# Side-chain swaps in a minibinder for Tribolium odorant binding protein C13

A tryptophan stood out in the binding site of odorant binding protein C13 from Tribolium, lying on a helix beside a tyrosine and a valine. Elsewhere, the mostly helical site mixed hydrophobic side chains with many lysines. No experiments informed this work: all structures and binding effects were computational predictions.

Target sequence: MKIVLICVLIGLVVAKQQKQDTLDEEKEKMKKWTQECIQESGVTSEILQQLRNQKRVEDPKLKEYTFCTFKKNGFMNEDGKLQYDVIKSTLMKVSGSEEEANKVVKDCVVEKSTPQDTAFETVDCWYRYKKN

Starting minibinder, 94 residues: DDDFFDMFFSYIFYLIILYYELLEQAKNADNEESLEEVIEEFEAISDALLEEIEEGDGDDGVVEQLIQLYDKTQEAIEKARRKLRRIRRRRRRR

Folding the sequences together gives this model.
């Protein structure tokens, strides 16, 4: 009993610690990618705050930032081509519905004349999109 | 529910994805081990959400969305714990 119970308790604490370590690693990865995309684009913190508040701000630096983030998360490849299967898979996880994901992809994930415009308009559309 | 499209490519968005993946796992969990695992993962997300709420400046809608997700995560934990207690009671009757 005592040794087995102690091993079970230690195993539970170690498992919880491993899950928290994984979350910390992902947080640091996301911060690194964000910093890299800020440096590459030159976008300002004021403009990023407006994006976070879902306000449309047409700024070439913001468009470059958005393109950079799409490359980091796999929504676009290095050639600027949309990765529709990755985008749909992500949308299905968030919405919980393939029907809703398909609708959002059809309405919002549309190629424009440049990858920067494509990424920017996609995010802008997602922020305005109603889940129906 | 629609509020979870507010930030693409951020740690908060990653936590939102994990929450929804865990909700699906919780629906499919039917034994003590799987429920205990889901509860532990929800608790890790809950702790991470509290950290983001505390680090937030509290002057925009992002913090409100984090609080809503935290509340939903707490509800999911309680629901999974009730399911786990039900399974444990059935095992004691044998």
């Amino acid at each position: 009993m005592k040794i087995v119970l102690i091993c079970v308790l230690i195993g539970l604490v170690v498992a919880k610690q491993q899950k928290q370590d994984t979350l910390d690693e992902e947080k640091e990865k996301m911060k690194k990618w964000t910093q890299e995309c800020i440096q590459e684009s030159g976008v300002t913190s004021e403009i990023l705050q407006q994006l976070r508040n879902q306000k449309r701000v047409e700024d070439p630096k913001l468009k470059e930032y958005t393109f950079c983030t799409f490359k980091k998360n796999g929504f676009m490849n290095e050639d600027g081509k949309l990765q529709y299967d990755v985008i749909k898979s992500t949308l299905m996880k968030v919405s919980g519905s393939e029907e809703e994901a398909n609708k959002v992809v059809k309405d919002c994930v549309v190629e424009k004349s440049t990858p920067q415009d494509t990424a920017f308009e996609t995010v802008d559309c997602w922020y305005r999109y109603k889940k129906n | 529910d629609d509020d979870f499209f507010d930030m693409f490519f951020s740690y908060i968005f990653y936590l939102i994805i994990l929450y929804y993946e865990l909700l699906e796992q919780a629906k499919n969990a039917d034994n003590e081990e799987s429920l205990e695992e889901v509860i532990e993962e929800f608790e890790a997300i809950s702790d991470a959400l509290l950290e983001e709420i505390e680090e937030g400046d509290g002057d925009d809608g992002v913090v409100e969305q984090l609080i809503q997700l935290y509340d939903k995560t707490q509800e999911a934990i309680e629901k999974a714990r009730r399911k786990l207690r039900r399974i444990r009671r059935r095992r004691r009757r044998r």

Initially, the binder's N-terminal loop reached that tryptophan, target W126, along with V123 and Y127. Its first helix lay against target M30, K93 and V94, and its second offered glutamates to target K19 and K27.

Each design was compared with the template, the best design so far. Swapped positions always belong to the binder, and the residues they contact belong to the target.

## D to N at position 2, F to M at 5, Y to W at 20

Binder D2 had no stable partner, F5 rested on target L91, and Y20 lay against K93 and V94. This design was predicted to bind more weakly. The binder shifted: N2 grazed R52, M5 met L51 and V123, and W20 only brushed the tyrosine's former partners. No single swap could be blamed.

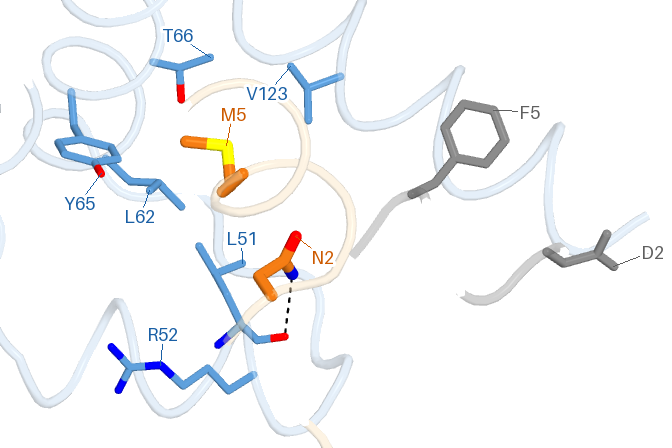
F to M at 5 and D to N at 2 near target L51, R52 and V123, with the old binder overlaid on the new placement, old side chains gray, new ones orange and target residues blue. Dashes in these pictures mark polar contacts in a single prediction; the text goes by what most predictions agree on, which may be fewer bonds.

## E to D at position 40

E40, on the second helix, grazed target L12 and A15. Shortening it left predicted binding essentially unchanged. D40 had no lasting contact, suggesting that the glutamate's light touch mattered little.

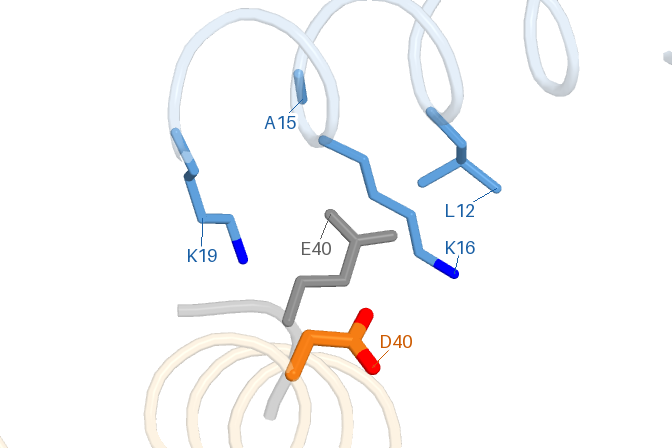
E to D at 40, with target L12, A15, K16 and K19.

## D to A at position 6, F to Y at 8, F to M at 9

In the loop, D6 brushed target Q54 and Y127, F8 pressed on V123, W126 and Y127, and F9 met W33, T69, K72 and N73. Together, these swaps were predicted to impair binding severely. The binder could not be placed reliably, leaving the cause unresolved.

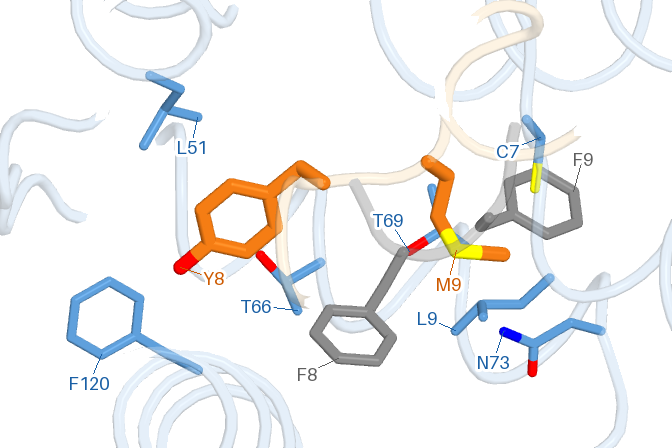
F to M at 9 and F to Y at 8, with target L51, T66, T69 and N73.

## M to I at position 7

The loop's M7 lightly touched target Y127. With isoleucine, the design was predicted to bind about as well. I7 found no stable partner, but there had apparently been little to lose.

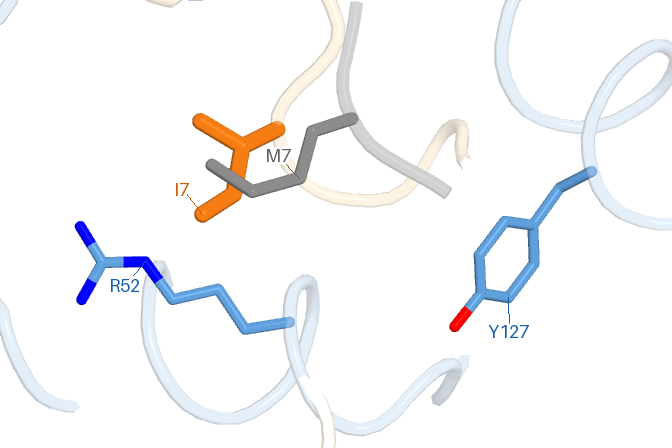
M to I at 7, with target R52 and Y127.

## F to P at position 8

F8 lay against target V123, W126 and Y127. The proline design was predicted to bind more tightly and became the template. The binder shifted, setting P8 against F75 and W126. Binder D6 gained a salt bridge to R52, while M7 gained contact with L51 and a backbone hydrogen bond to Y127. Proline restricts the backbone, and probably favored a loop shape that let its neighbors engage.

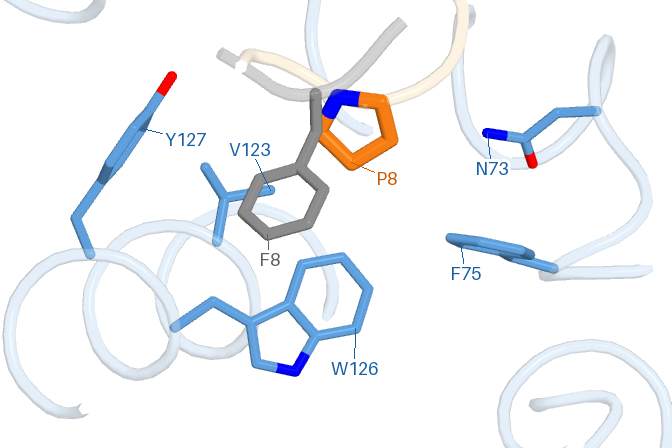
F to P at 8, with target F75, V123, W126 and Y127.

## D to F at position 1, F to I at 5, D to E at 59

Among these loop residues, D1 had no regular partner, F5 now rested on target W126 and Y127, and D59 hydrogen-bonded to N53. Predicted binding hardly changed. F1 reached L91, V104 and E100, I5 met Y127 and K130, and E59 lost the hydrogen bond. Gains and losses may have canceled.

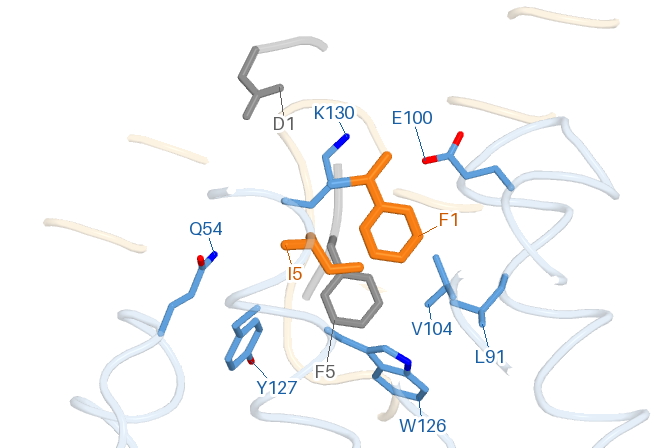
F to I at 5 and D to F at 1, with target L91, V104, Y127 and K130.

## F to W at position 5, L to A at 15, D to E at 57

F5 contacted target W126 and Y127, L15 on the first helix grazed L23, and the loop's D57 had no steady partner. The design was predicted to bind far worse. No dependable complex emerged, so contacts could not explain why.

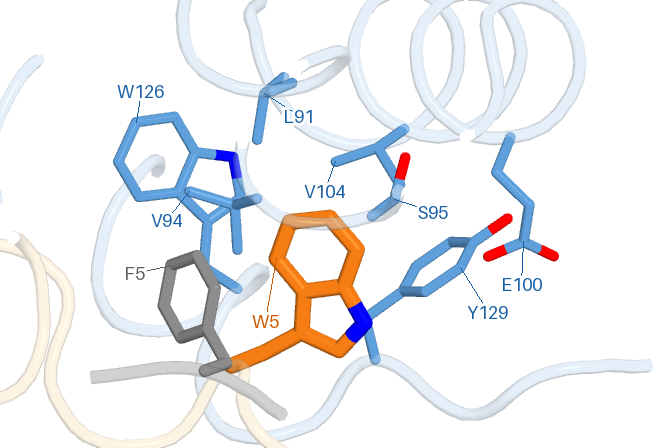
F to W at 5, with target L91, V94 and W126.

## Y to M at position 11

Y11, on the first helix, lay against target K27 and M30. Methionine was predicted to impair binding greatly. It kept both partners, but binder F5 lost Y127 and F9 lost N73. A rigid aromatic ring may have braced the nearby loop in a way a flexible chain could not.

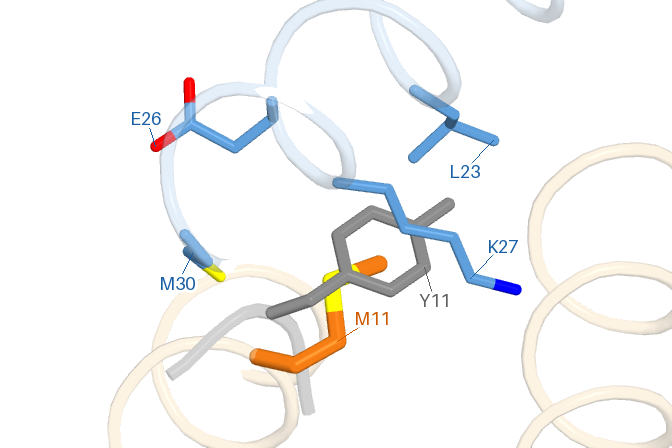
Y to M at 11, with target L23, E26, K27 and M30.

## E to Q at position 21

E21, on the first helix, only skimmed target K93 in this template. The neutral version was predicted to bind similarly. Q21 touched V94 and hydrogen-bonded to its backbone, but the binder shifted and M7 lost its hold on L51 and Y127, perhaps offsetting the gain.

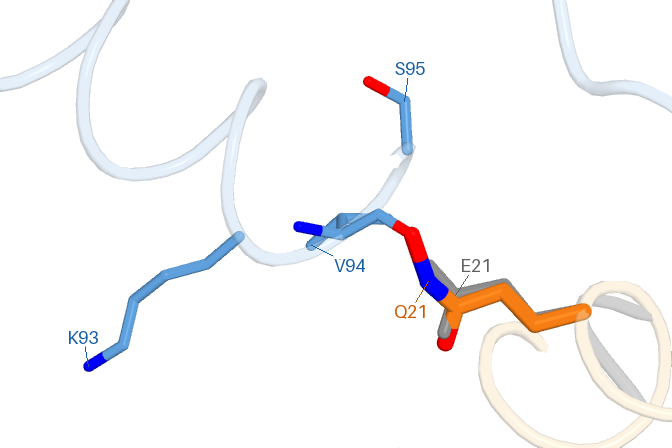
E to Q at 21 near target K93 and V94, with the old binder overlaid on the new placement.

## F to M at position 5, A to M at 48, V to G at 62

F5 rested on target W126 and Y127, A48 on the second helix brushed L23, and V62 on the third grazed R52. This combination was predicted to bind much more weakly. M5 kept only W126, M48 pressed on L23 and K27, and G62 skimmed R52 and N53. Crowding at 48 or a helix loosened by glycine were possible causes, neither isolated here.

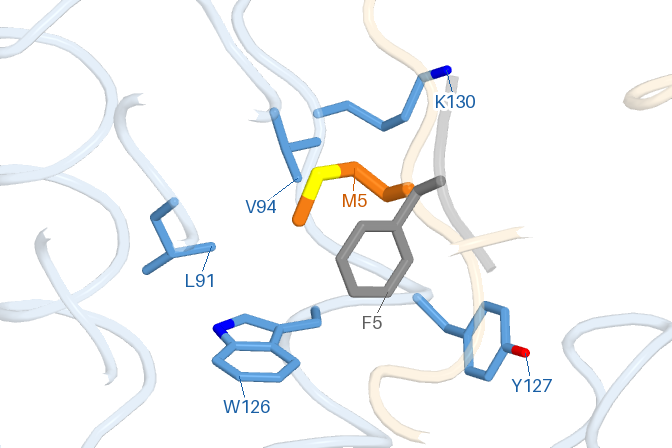
F to M at 5, with target W126, Y127 and K130.

## F to L at position 5, Y to H at 20, E to L at 40

F5 contacted target W126 and Y127, Y20 lay on V94, and E40 grazed L12 and A15. The swaps were predicted to improve binding, and all were carried into the new template. L5 had no stable contact, H20 met K93 and V94 and hydrogen-bonded to the V94 backbone, and L40 settled against A15 and K16. Leucine plausibly suited alanine and the hydrocarbon part of lysine, although credit could not be divided among the swaps.

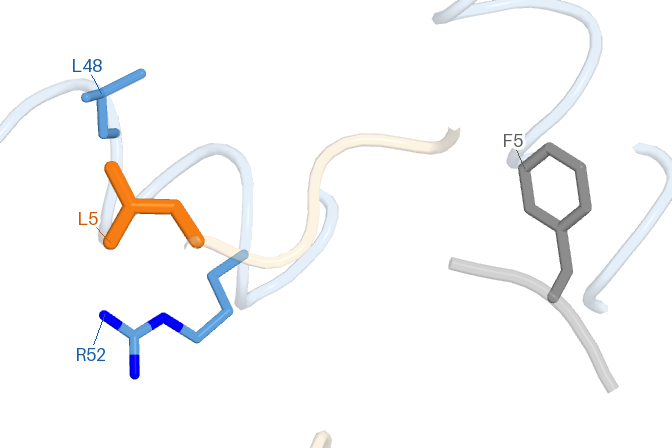
F to L at 5 near target L48 and R52, with the old binder overlaid on the new placement.

## A to W at position 48

The small A48 just reached target L23. With tryptophan, the design was predicted to bind far worse. W48 pressed on L23 and K27, the binder shifted, and Y11 lost K27 while M7 lost L51. The earlier design with methionine here had also fared poorly, consistent with little room for bulk.

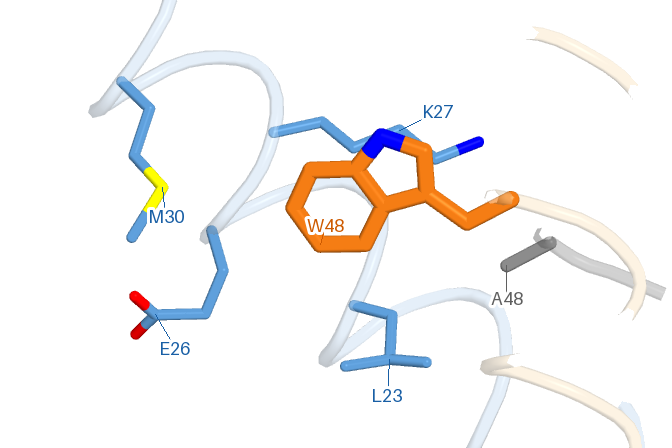
A to W at 48, with target L23, E26, K27 and M30.

## F to S at position 4

The loop's F4 had no persistent target contact. Serine was predicted to impair binding. It made no lasting contact either, so the interface offered no explanation.

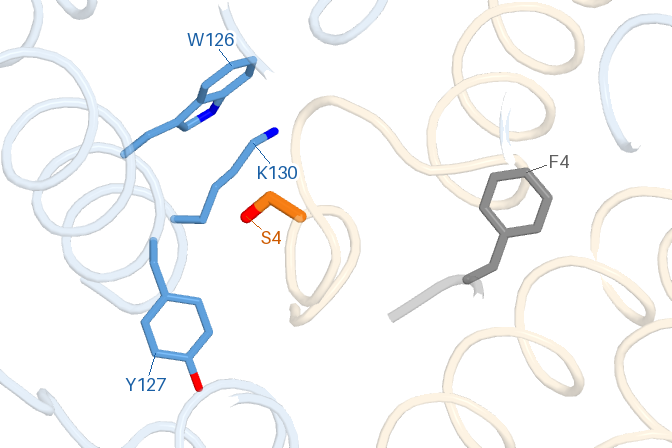
F to S at 4 near target W126, Y127 and K130, with the old binder overlaid on the new placement.

## D to E at position 3

D3, also in the loop, lacked a stable partner. Lengthening it made no real difference to predicted binding. E3 reached target K130 but also approached the like-charged E100, effects that may have balanced.

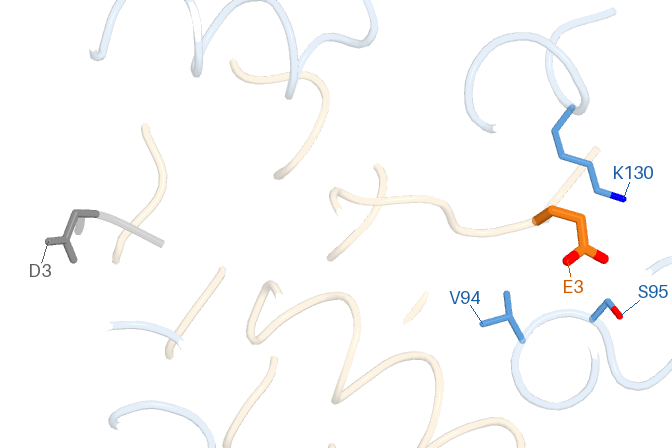
D to E at 3 near target V94, S95 and K130, with the old binder overlaid on the new placement.

## P to I at position 8

In this template, P8 rested on target V123. The isoleucine design was predicted to bind more weakly. I8 met W126 instead, while binder M7 lost L51 and F13 lost W126. Hydrophobicity alone apparently could not replace proline's shape.

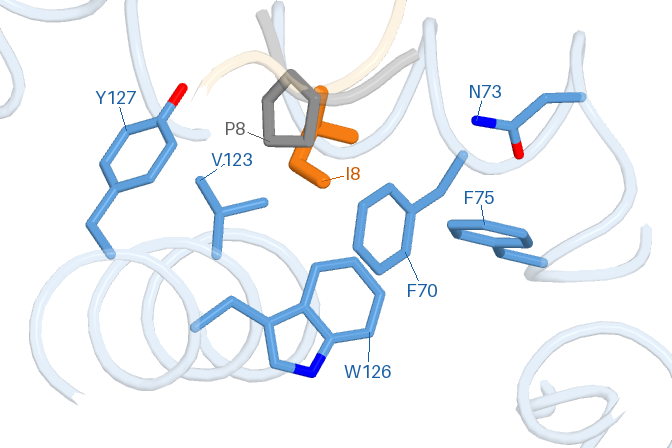
P to I at 8, with target F75, V123 and W126.

## F to G at position 9

By now, the loop's F9 only brushed target M30, T69 and N73. The glycine design was predicted to bind better and became the template. G9 grazed M30, W33 and N73, while P8 gained contact with F70 and a backbone hydrogen bond to T69. Removing an underused ring and freeing the backbone probably let the proline settle in.

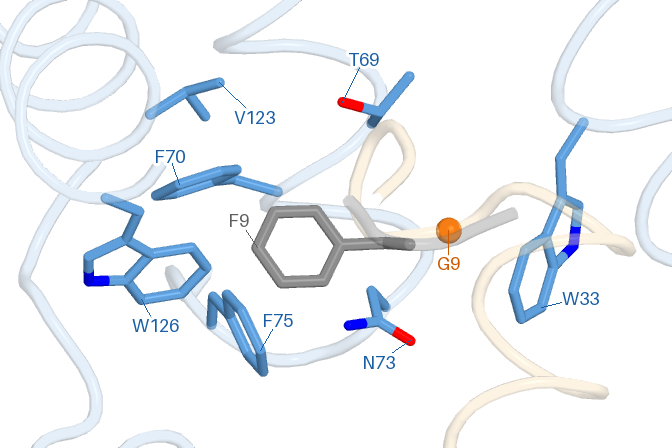
F to G at 9, with target W33, T69, F70 and N73.

## P to Q at position 8

P8 now nestled against target F70, F75 and V123, with its backbone bond to T69. Glutamine was predicted to impair binding sharply. The binder shifted, Q8 kept only V123, D6 lost R52, and M7 lost L51 and Y65. A flexible, polar side chain presumably neither suited this hydrophobic patch nor held the loop's shape.

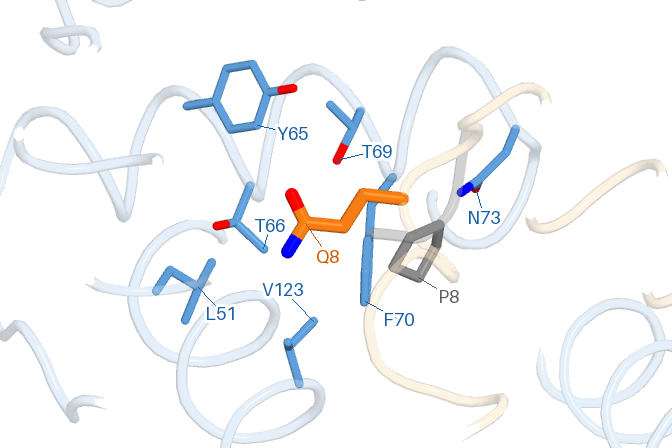
P to Q at 8, with target T69, F70 and V123.

## The best design and what the target wants

The best design carried F to L at position 5, F to P at 8, F to G at 9, Y to H at 20 and E to L at 40. It was predicted to bind far more tightly than the start, with a confidently modelled interface.

Final sequence: DDDFLDMPGSYIFYLIILYHELLEQAKNADNEESLEEVILEFEAISDALLEEIEEGDGDDGVVEQLIQLYDKTQEAIEKARRKLRRIRRRRRRR

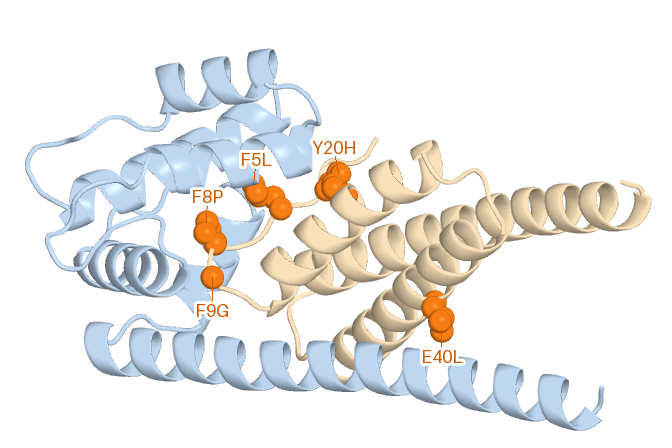
The final complex, with the target pale blue, the binder pale orange and side chains that differ from the start as orange spheres.

The predictions favored a well-shaped binder loop, with proline at 8 against target F70, F75 and V123, and glycine at 9. Beside them, binder D6 paired with R52, M7 lay on L51, Y65 and V123, and L5 reached W126 and Y127 in the final model.

On the first helix, they favored aromatic Y11 against target E26, K27 and M30. Binder F13, Y14 and I17 added packing, though they were never varied. Histidine at 20, by V94, and leucine at 40, by A15 and K16, were supported only as part of a combined swap. Acidic residues at binder positions 21, 41, 47, 51, 52 and 55 formed salt bridges with target lysines, although the charge at 21 seemed dispensable.

The predictions argued against replacing the proline at 8, putting methionine at 11, adding bulk at 48, or trading the phenylalanine at 4 for serine. Overall, they favored side chains that let their neighbors fit over those that merely added contacts of their own.